# Reading a minibinder's interface with a DUF503 protein

The starting design is a 90-residue minibinder that lays two helices and its N-terminal segment against a DUF503 domain-containing protein from Clostridia, mostly along the target's strands.

Target sequence: MLVVGICSFDLLLHEGASLKEKRMIVQSLMKRVSSRYNVSVAEIDKQDKWQIAGIGFSCVGNDRRHVERMLQEILRFIEADGRGEVMNIEREMIT

Starting design: QIRNRKLSKEDKKAIKKLMEKVMKKIDPDNSKDKKAAQAFVIALAKPPSKDAPSALNFLKSYSIFKKLSKEEQKEALDLALKLIKEALSQ

Every structure here is predicted, and each verdict on binding comes from scoring a predicted interface, with nothing measured.

The binder's N-terminal segment and first helix meet target Glu92, Ile94 and Leu2. Its second helix crosses target Asn38, Ser40, Ser58 and Val60, and the following loop reaches target Ile6 and Ile44. Each variant edits the binder and is compared with the working design, the best so far.

## 1. What does Lys35Glu/Gln38Leu/Ala45Gly do?

The variant ranks far lower, with no reliable pose. In the binder's second helix, Lys35 hydrogen-bonds to target Ser34, and Gln38 to the backbone of target Asn38 and Val60. Leucine cannot make side-chain hydrogen bonds, glutamate reverses a charge, and glycine may loosen the helix. Any of these could contribute.

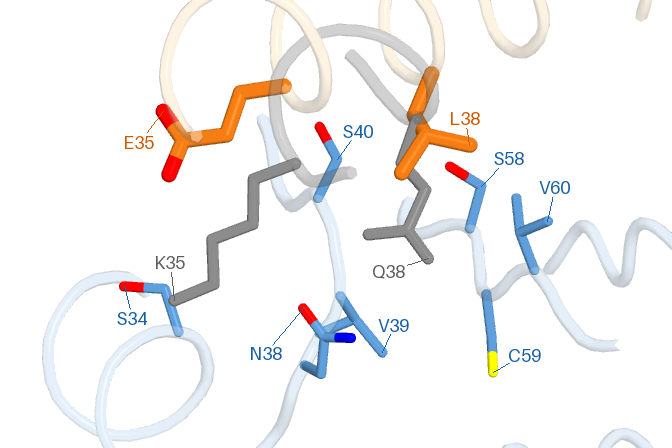
Gln38Leu and Lys35Glu near target Ser34, Asn38 and Val60, with old side chains gray, new ones orange and target residues blue. Here and below, any dashes link polar atoms that lie close in one sampled model; the description keeps to bonds found in a majority of the models.

## 2. How does Glu20Arg fare?

The modelled interaction gets weaker. Glu20, in the binder's first helix, rests against target Leu2, whereas arginine only grazes it. That lost packing may explain the decline.

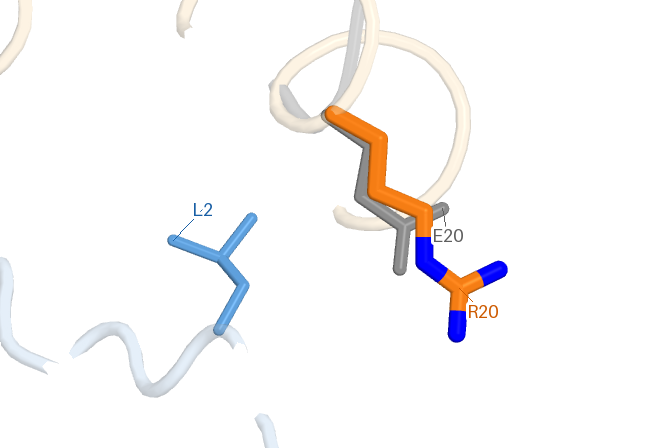
Glu20Arg beside target Leu2.

## 3. What happens with Lys6Arg?

It comes out ahead in the prediction and becomes the working design. Lys6, in the binder's N-terminal loop, hardly reaches target Glu92, but arginine forms a salt bridge with it. The longer side chain and its broad charged tip probably reach the carboxylate more easily.

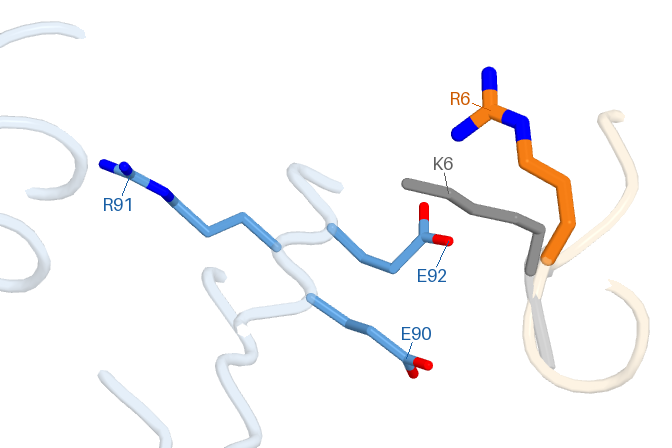
Lys6Arg with target Glu90, Arg91 and Glu92.

## 4. Where does Gln1Leu/Lys34Glu/Ala39Pro/Lys50Ala rank?

It ranks far lower and cannot be placed with confidence. Gln1 has no steady contact to lose, but Lys34 bonds to the backbone of target Val60 and Lys50 pairs with target Asp48. Ala39 makes a backbone hydrogen bond to target Ser40, and proline there could distort the second helix.

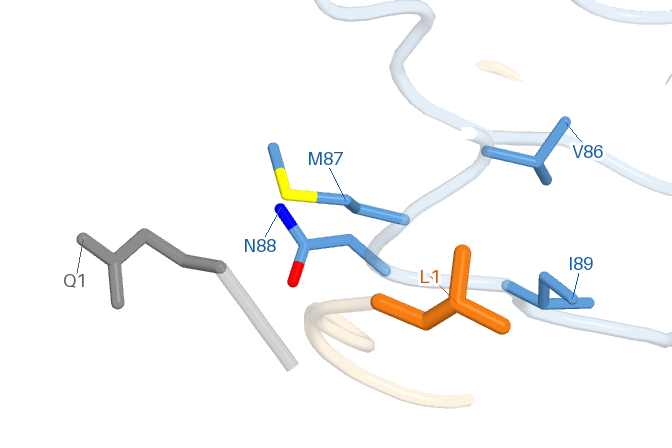
Gln1Leu, overlaid on the earlier pose, near target Met87, Asn88 and Ile89.

## 5. What follows from Lys12Glu/Ile15Leu/Met19Ile/Met23Gln?

These first-helix edits are predicted to weaken binding greatly, and no dependable pose emerges. Glutamate replaces the lysine that pairs with target Glu92, inviting repulsion. The other edits reshape side chains facing target Ile94, Leu2 and Val60, so charge may be only part of the problem.

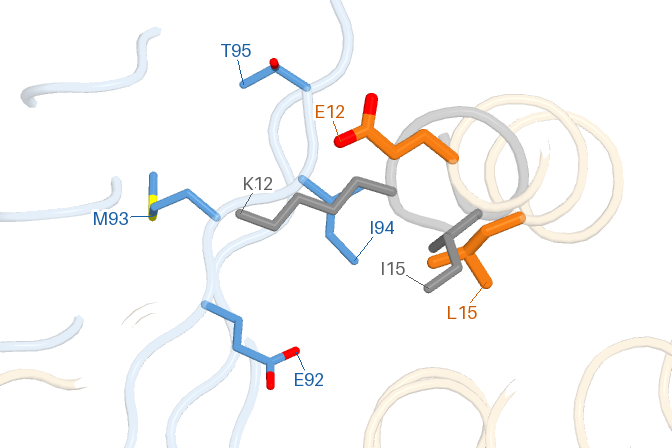
Lys12Glu and Ile15Leu beside target Glu92 and Ile94.

## 6. How does the second helix take Gln38Met/Val41Ile/Ile42Thr?

The variant falls far behind in the prediction, its placement uncertain. Methionine lacks Gln38's ability to bond to the backbone of target Val60. Isoleucine adds bulk where Val41 meets target Val4, while threonine offers less nonpolar surface than Ile42 lays against target Phe57 and Ser58.

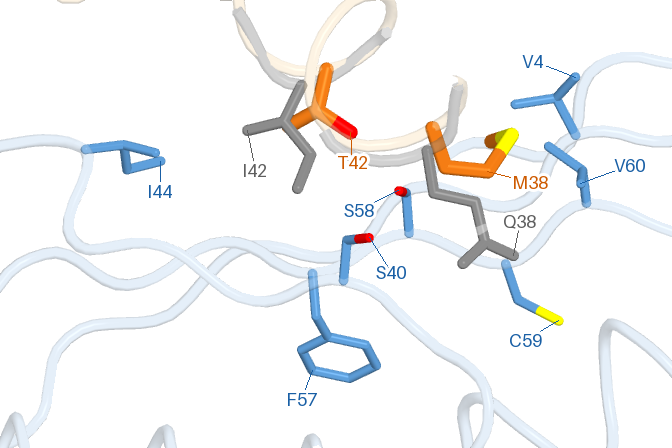
Ile42Thr and Gln38Met, overlaid on the earlier pose, near target Phe57, Ser58 and Val60.

## 7. What about Ile15Leu/Glu20Ala/Met23Gln/Lys35His?

The modelled interaction gets much weaker, without a trustworthy pose. The first-helix edits alter residues that cover target Ile94, Leu2 and Val60. Histidine is shorter than Lys35 and may miss its hydrogen bonds to target Ser34, though no single edit can be blamed.

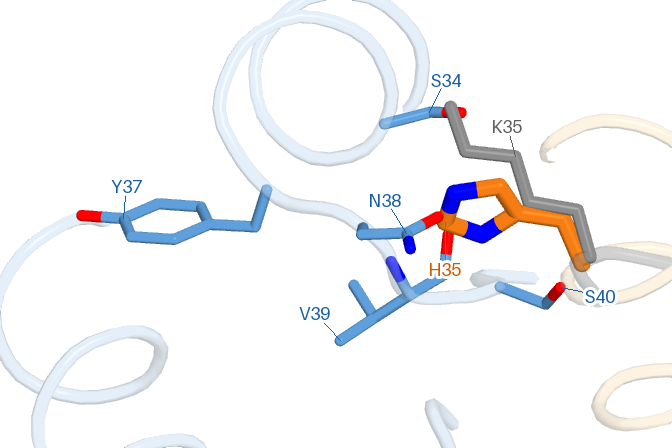
Lys35His, overlaid on the earlier pose, near target Ser34, Asn38 and Ser40.

## 8. What does Met23Leu do alone?

It ranks far lower. Met23 spans target Leu2 and Val60, while leucine keeps only Leu2, which binder Lys16 now also touches. Methionine's long, flexible chain seems better suited to bridging this patch, although the contacts hardly explain so large a drop.

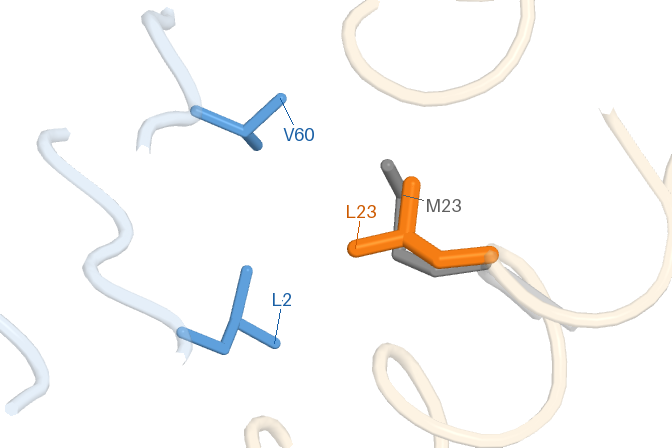
Met23Leu with target Leu2 and Val60.

## 9. How does Gln38Arg compare?

Arginine is predicted to weaken binding sharply, leaving no reliable pose. Gln38 nestles against target Val39, Ser58, Cys59 and Val60. A longer, charged side chain probably cannot fit such close quarters.

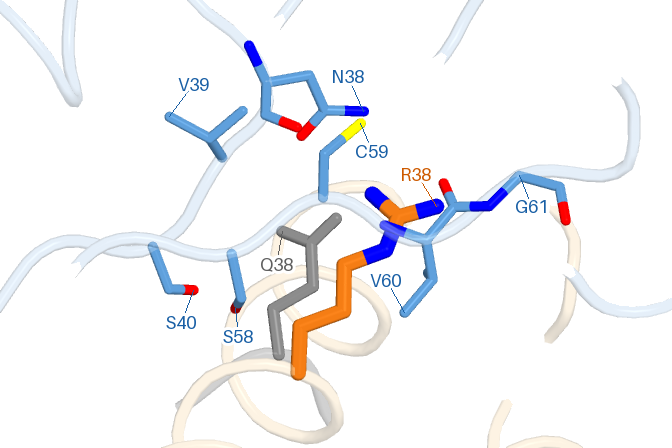
Gln38Arg, overlaid on the earlier pose, near target Val39, Ser58 and Val60.

## 10. What comes of Ile2Arg/Glu20Asn/Gln38Arg/Lys50Glu?

This variant comes out far behind in the prediction, and its pose is unresolved. Gln38Arg does that much by itself, so little can be learned about the rest. Ile2 has no steady contact, Glu20 leans on target Leu2, and Lys50Glu swaps the partner of target Asp48 for a like charge.

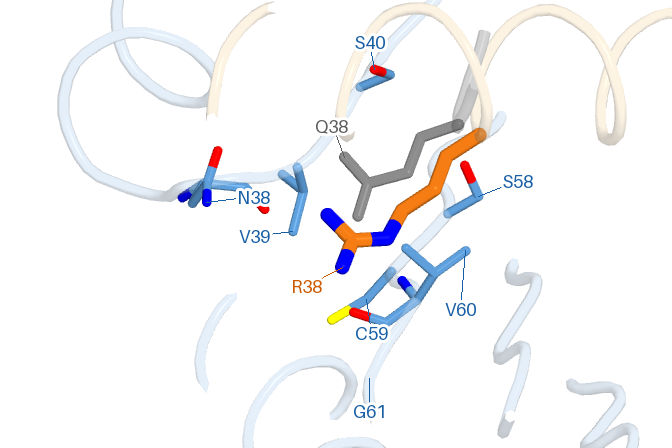
Gln38Arg, overlaid on the earlier pose, near target Asn38, Ser58 and Val60.

## 11. Where does Met23Glu/Lys25Ser/Ile42Gln/Leu79Ile land?

It ranks much lower, with no convincing placement. Lys25 and Leu79 make no steady target contact. Suspicion falls more on the polar replacements for Met23, which covers target Leu2 and Val60, and Ile42, which lies against target Phe57.

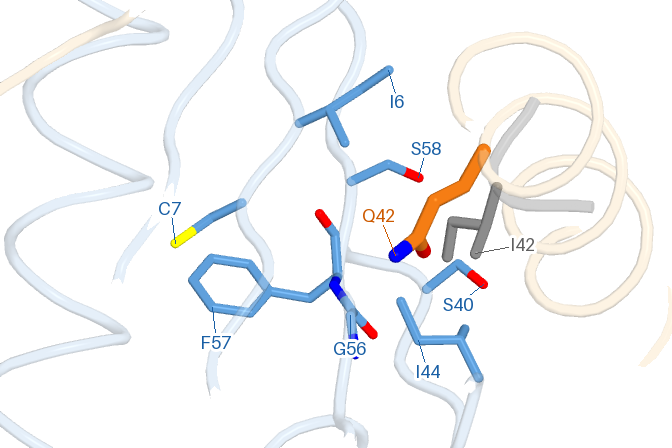
Ile42Gln near target Ser40, Phe57 and Ser58.

## 12. What is the effect of Arg6Trp/Leu7Gly/Lys34Glu/Lys50Arg?

The modelled interaction becomes far weaker and the pose uncertain. Tryptophan cannot make Arg6's salt bridge with target Glu92, and glycine removes the Leu7 side chain resting on that residue. Glutamate cannot donate Lys34's hydrogen bond to target Val60, while Lys50Arg at least keeps the charge facing target Asp48.

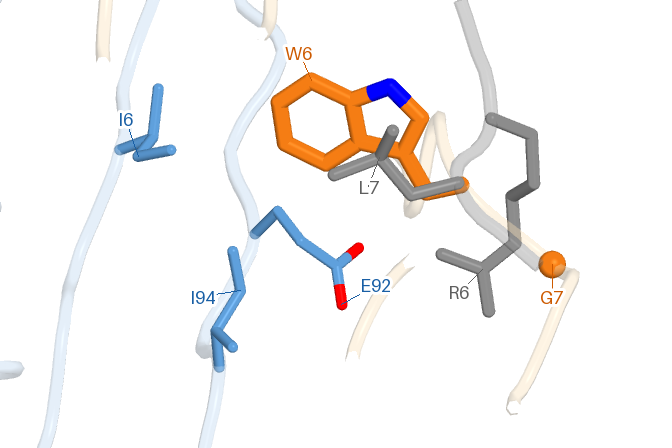
Arg6Trp and Leu7Gly near target Glu92 and Ile94.

## 13. How does Asn4Tyr/Arg5Ser/Lys46Ala turn out?

It falls well behind in the prediction, although tyrosine gains packing on target Ser8, Glu90 and Glu92. Serine loses Arg5's faint contacts. Ala46 still touches target Ile44 but gives up lysine's contact with target Ile6 and its salt bridge to target Glu90. Binder Leu7, Lys16 and Lys35 also lose contacts, suggesting a wider shift.

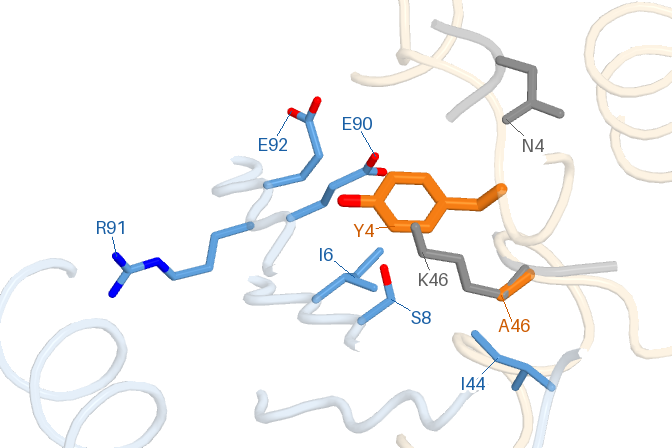
Asn4Tyr and Lys46Ala near target Ile6, Ile44 and Glu90, with the old binder overlaid on the new pose.

## 14. And Lys46Ala by itself?

This edit alone ranks far lower and yields no dependable pose. The loop lysine appears to do two jobs, laying its hydrocarbon stem on target Ile6 and Ile44 while its charged tip pairs with target Glu90. Alanine has neither the reach nor the charge.

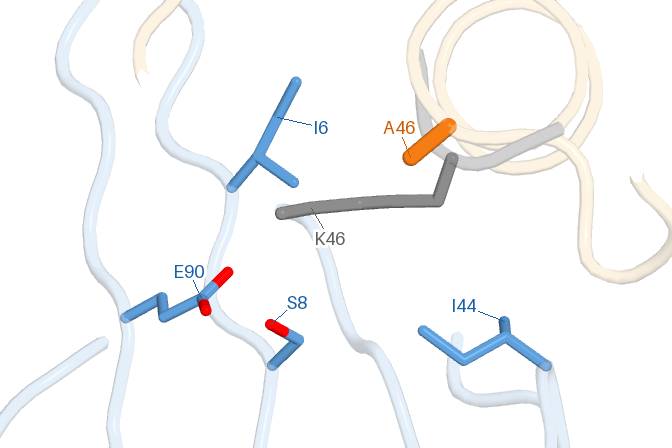
Lys46Ala, overlaid on the earlier pose, near target Ile6, Ile44 and Glu90.

## 15. What does Ile15Tyr/Met23Leu/Gln38Leu bring?

Predicted binding weakens greatly, and the binder has no settled position. Met23Leu is already costly alone. In addition, tyrosine puts a large ring where Ile15 meets target Ile94, and branched leucine may crowd Gln38's site beside target Ser58.

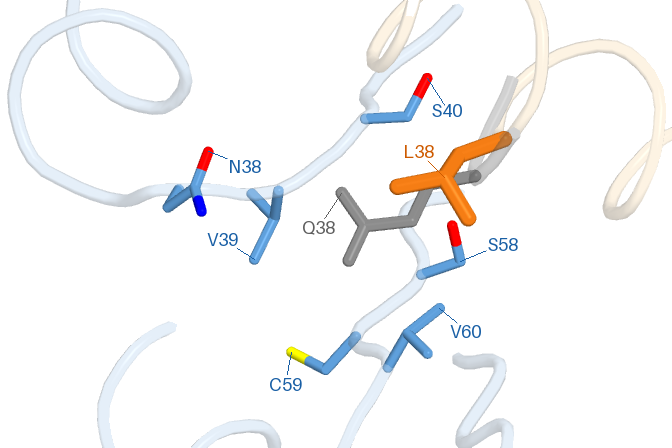
Gln38Leu near target Val39, Ser58 and Val60.

## 16. How about Gln1Asn/Lys12Val/Lys46His?

The variant ranks far lower, without a credible pose. Gln1 makes no steady contact, but Lys12 and Lys46 form salt bridges with target Glu92 and Glu90, respectively. Valine is uncharged and histidine mostly so, which probably leaves those acids less well paired.

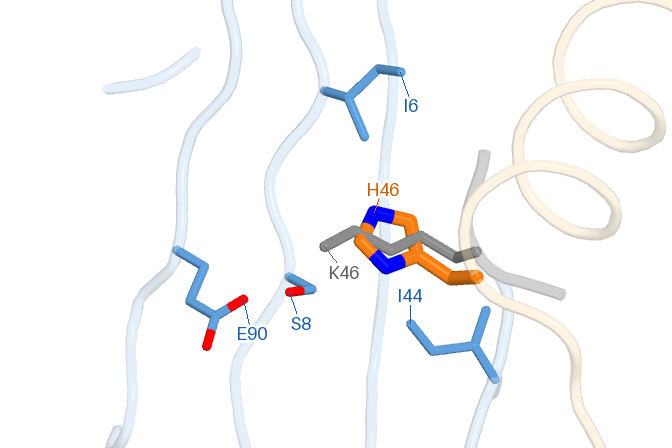
Lys46His with target Ile6, Ile44 and Glu90.

## 17. What happens with Arg6Lys/Leu7Arg/Lys34Ile?

The modelled interaction gets stronger, and this becomes the working design. Arg7 keeps leucine's packing on target Glu92 and adds a salt bridge, while binder positions 6 and 12 lose theirs and the backbone hydrogen bond at position 7 goes. Ile34 rests on target Val60 without lysine's hydrogen bond. A better-placed charge or a better nonpolar match could explain the gain, but neither is tested alone.

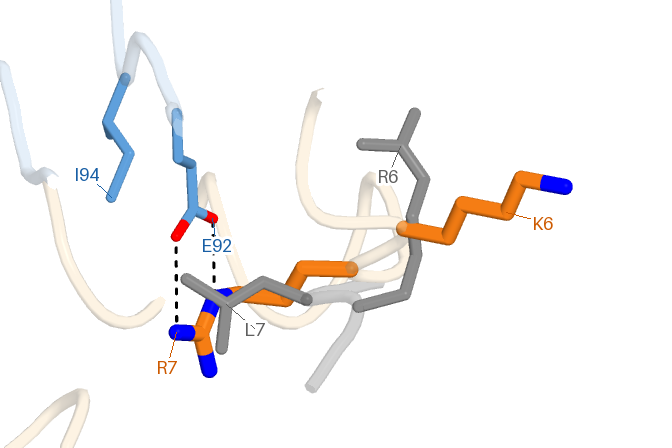
Leu7Arg and Arg6Lys with target Glu92 and Ile94.

## 18. How does Arg5Ser/Lys12Arg/Gln38Ala/Tyr62Phe compare?

It comes out ahead in the prediction and is carried forward. Ser5 trades a salt bridge with target Glu90 for a backbone hydrogen bond with target Arg91, and Arg12 restores a salt bridge to target Glu92. Ala38 sits against target Ser40 and Ser58, keeping the backbone bond to Ser58, so glutamine's bond to target Val60 is dispensable here. Position 62 stays clear of the target. Credit cannot be divided among these edits.

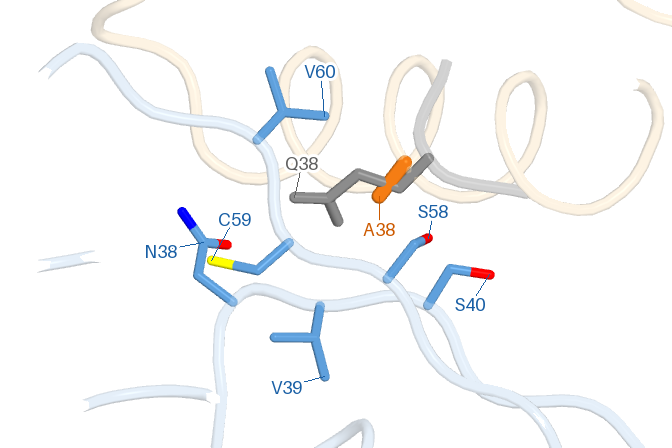
Gln38Ala near target Ser40, Ser58 and Val60.

## 19. What results from Arg7Glu/Glu20Val/Ala38Leu/Lys50Pro?

The variant ranks much lower and has no reliable pose. Glutamate replaces a salt-bridging arginine with a charge likely to repel target Glu92, and leucine may be too bulky for alanine's place against target Ser40 and Ser58. The other edits alter Glu20, which rests on target Leu2, and Lys50, which only brushes target Ile44.

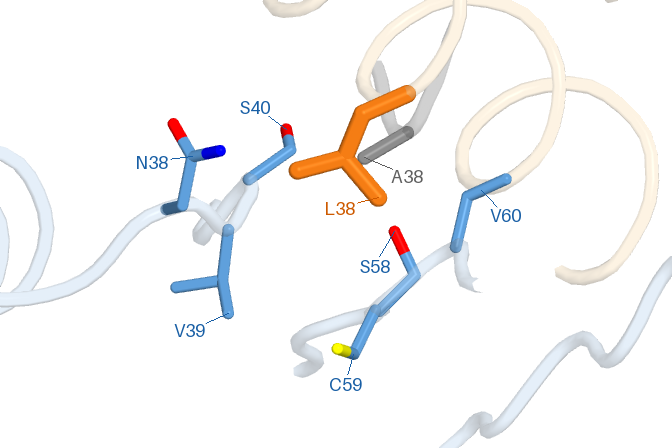
Ala38Leu, overlaid on the earlier pose, near target Ser40, Ser58 and Val60.

## What does this target want from a binder?

The best design is variant 18, which ranks far above the start and has a confidently predicted interface. It carries Arg5Ser/Leu7Arg/Lys12Arg/Lys34Ile/Gln38Ala/Tyr62Phe, with position 6 back to lysine.

Final design: QIRNSKRSKEDRKAIKKLMEKVMKKIDPDNSKDIKAAAAFVIALAKPPSKDAPSALNFLKSFSIFKKLSKEEQKEALDLALKLIKEALSQ

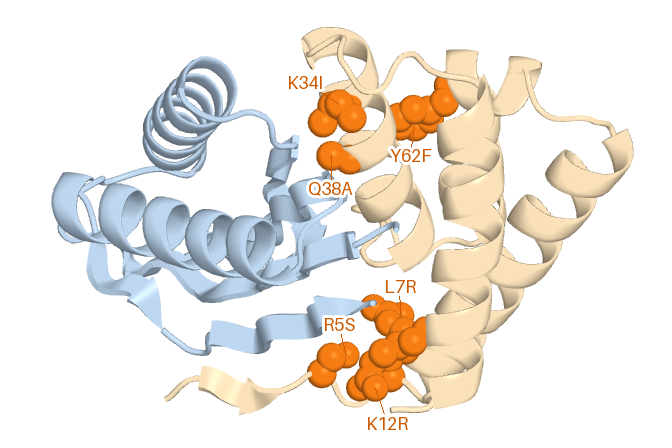
The whole final complex, with the target pale blue, the binder pale orange and side chains that differ from the start as orange spheres.

The predictions favor positive side chains facing the target's acidic strand: binder Arg7 and Arg12 at target Glu92, and Lys46 at target Glu90, where its long stem also covers target Ile6 and Ile44. Alongside them, binder Arg3 and Ser5 pair backbone to backbone with that strand, at target Ile89 and Arg91.

Nonpolar packing carries much of the rest, with binder Ile15 on target Ile94, Met23 across target Leu2 and Val60, and Val41 and Ile42 on the sheet around target Ser58. Shape appears to matter, since even leucine is a poor substitute at position 23. Binder Lys35 supplies a hydrogen bond to the backbone of target Ser34.

At binder position 38, alanine and glutamine are accommodated, while every variant with leucine, methionine or arginine ranks far lower. The clearest things to avoid, each tested alone, are arginine at 20 or 38, leucine at 23 and alanine at 46. On the less direct evidence of combined edits, the predictions also disfavor acids facing target Glu92 and polar replacements at binder positions 23 and 42.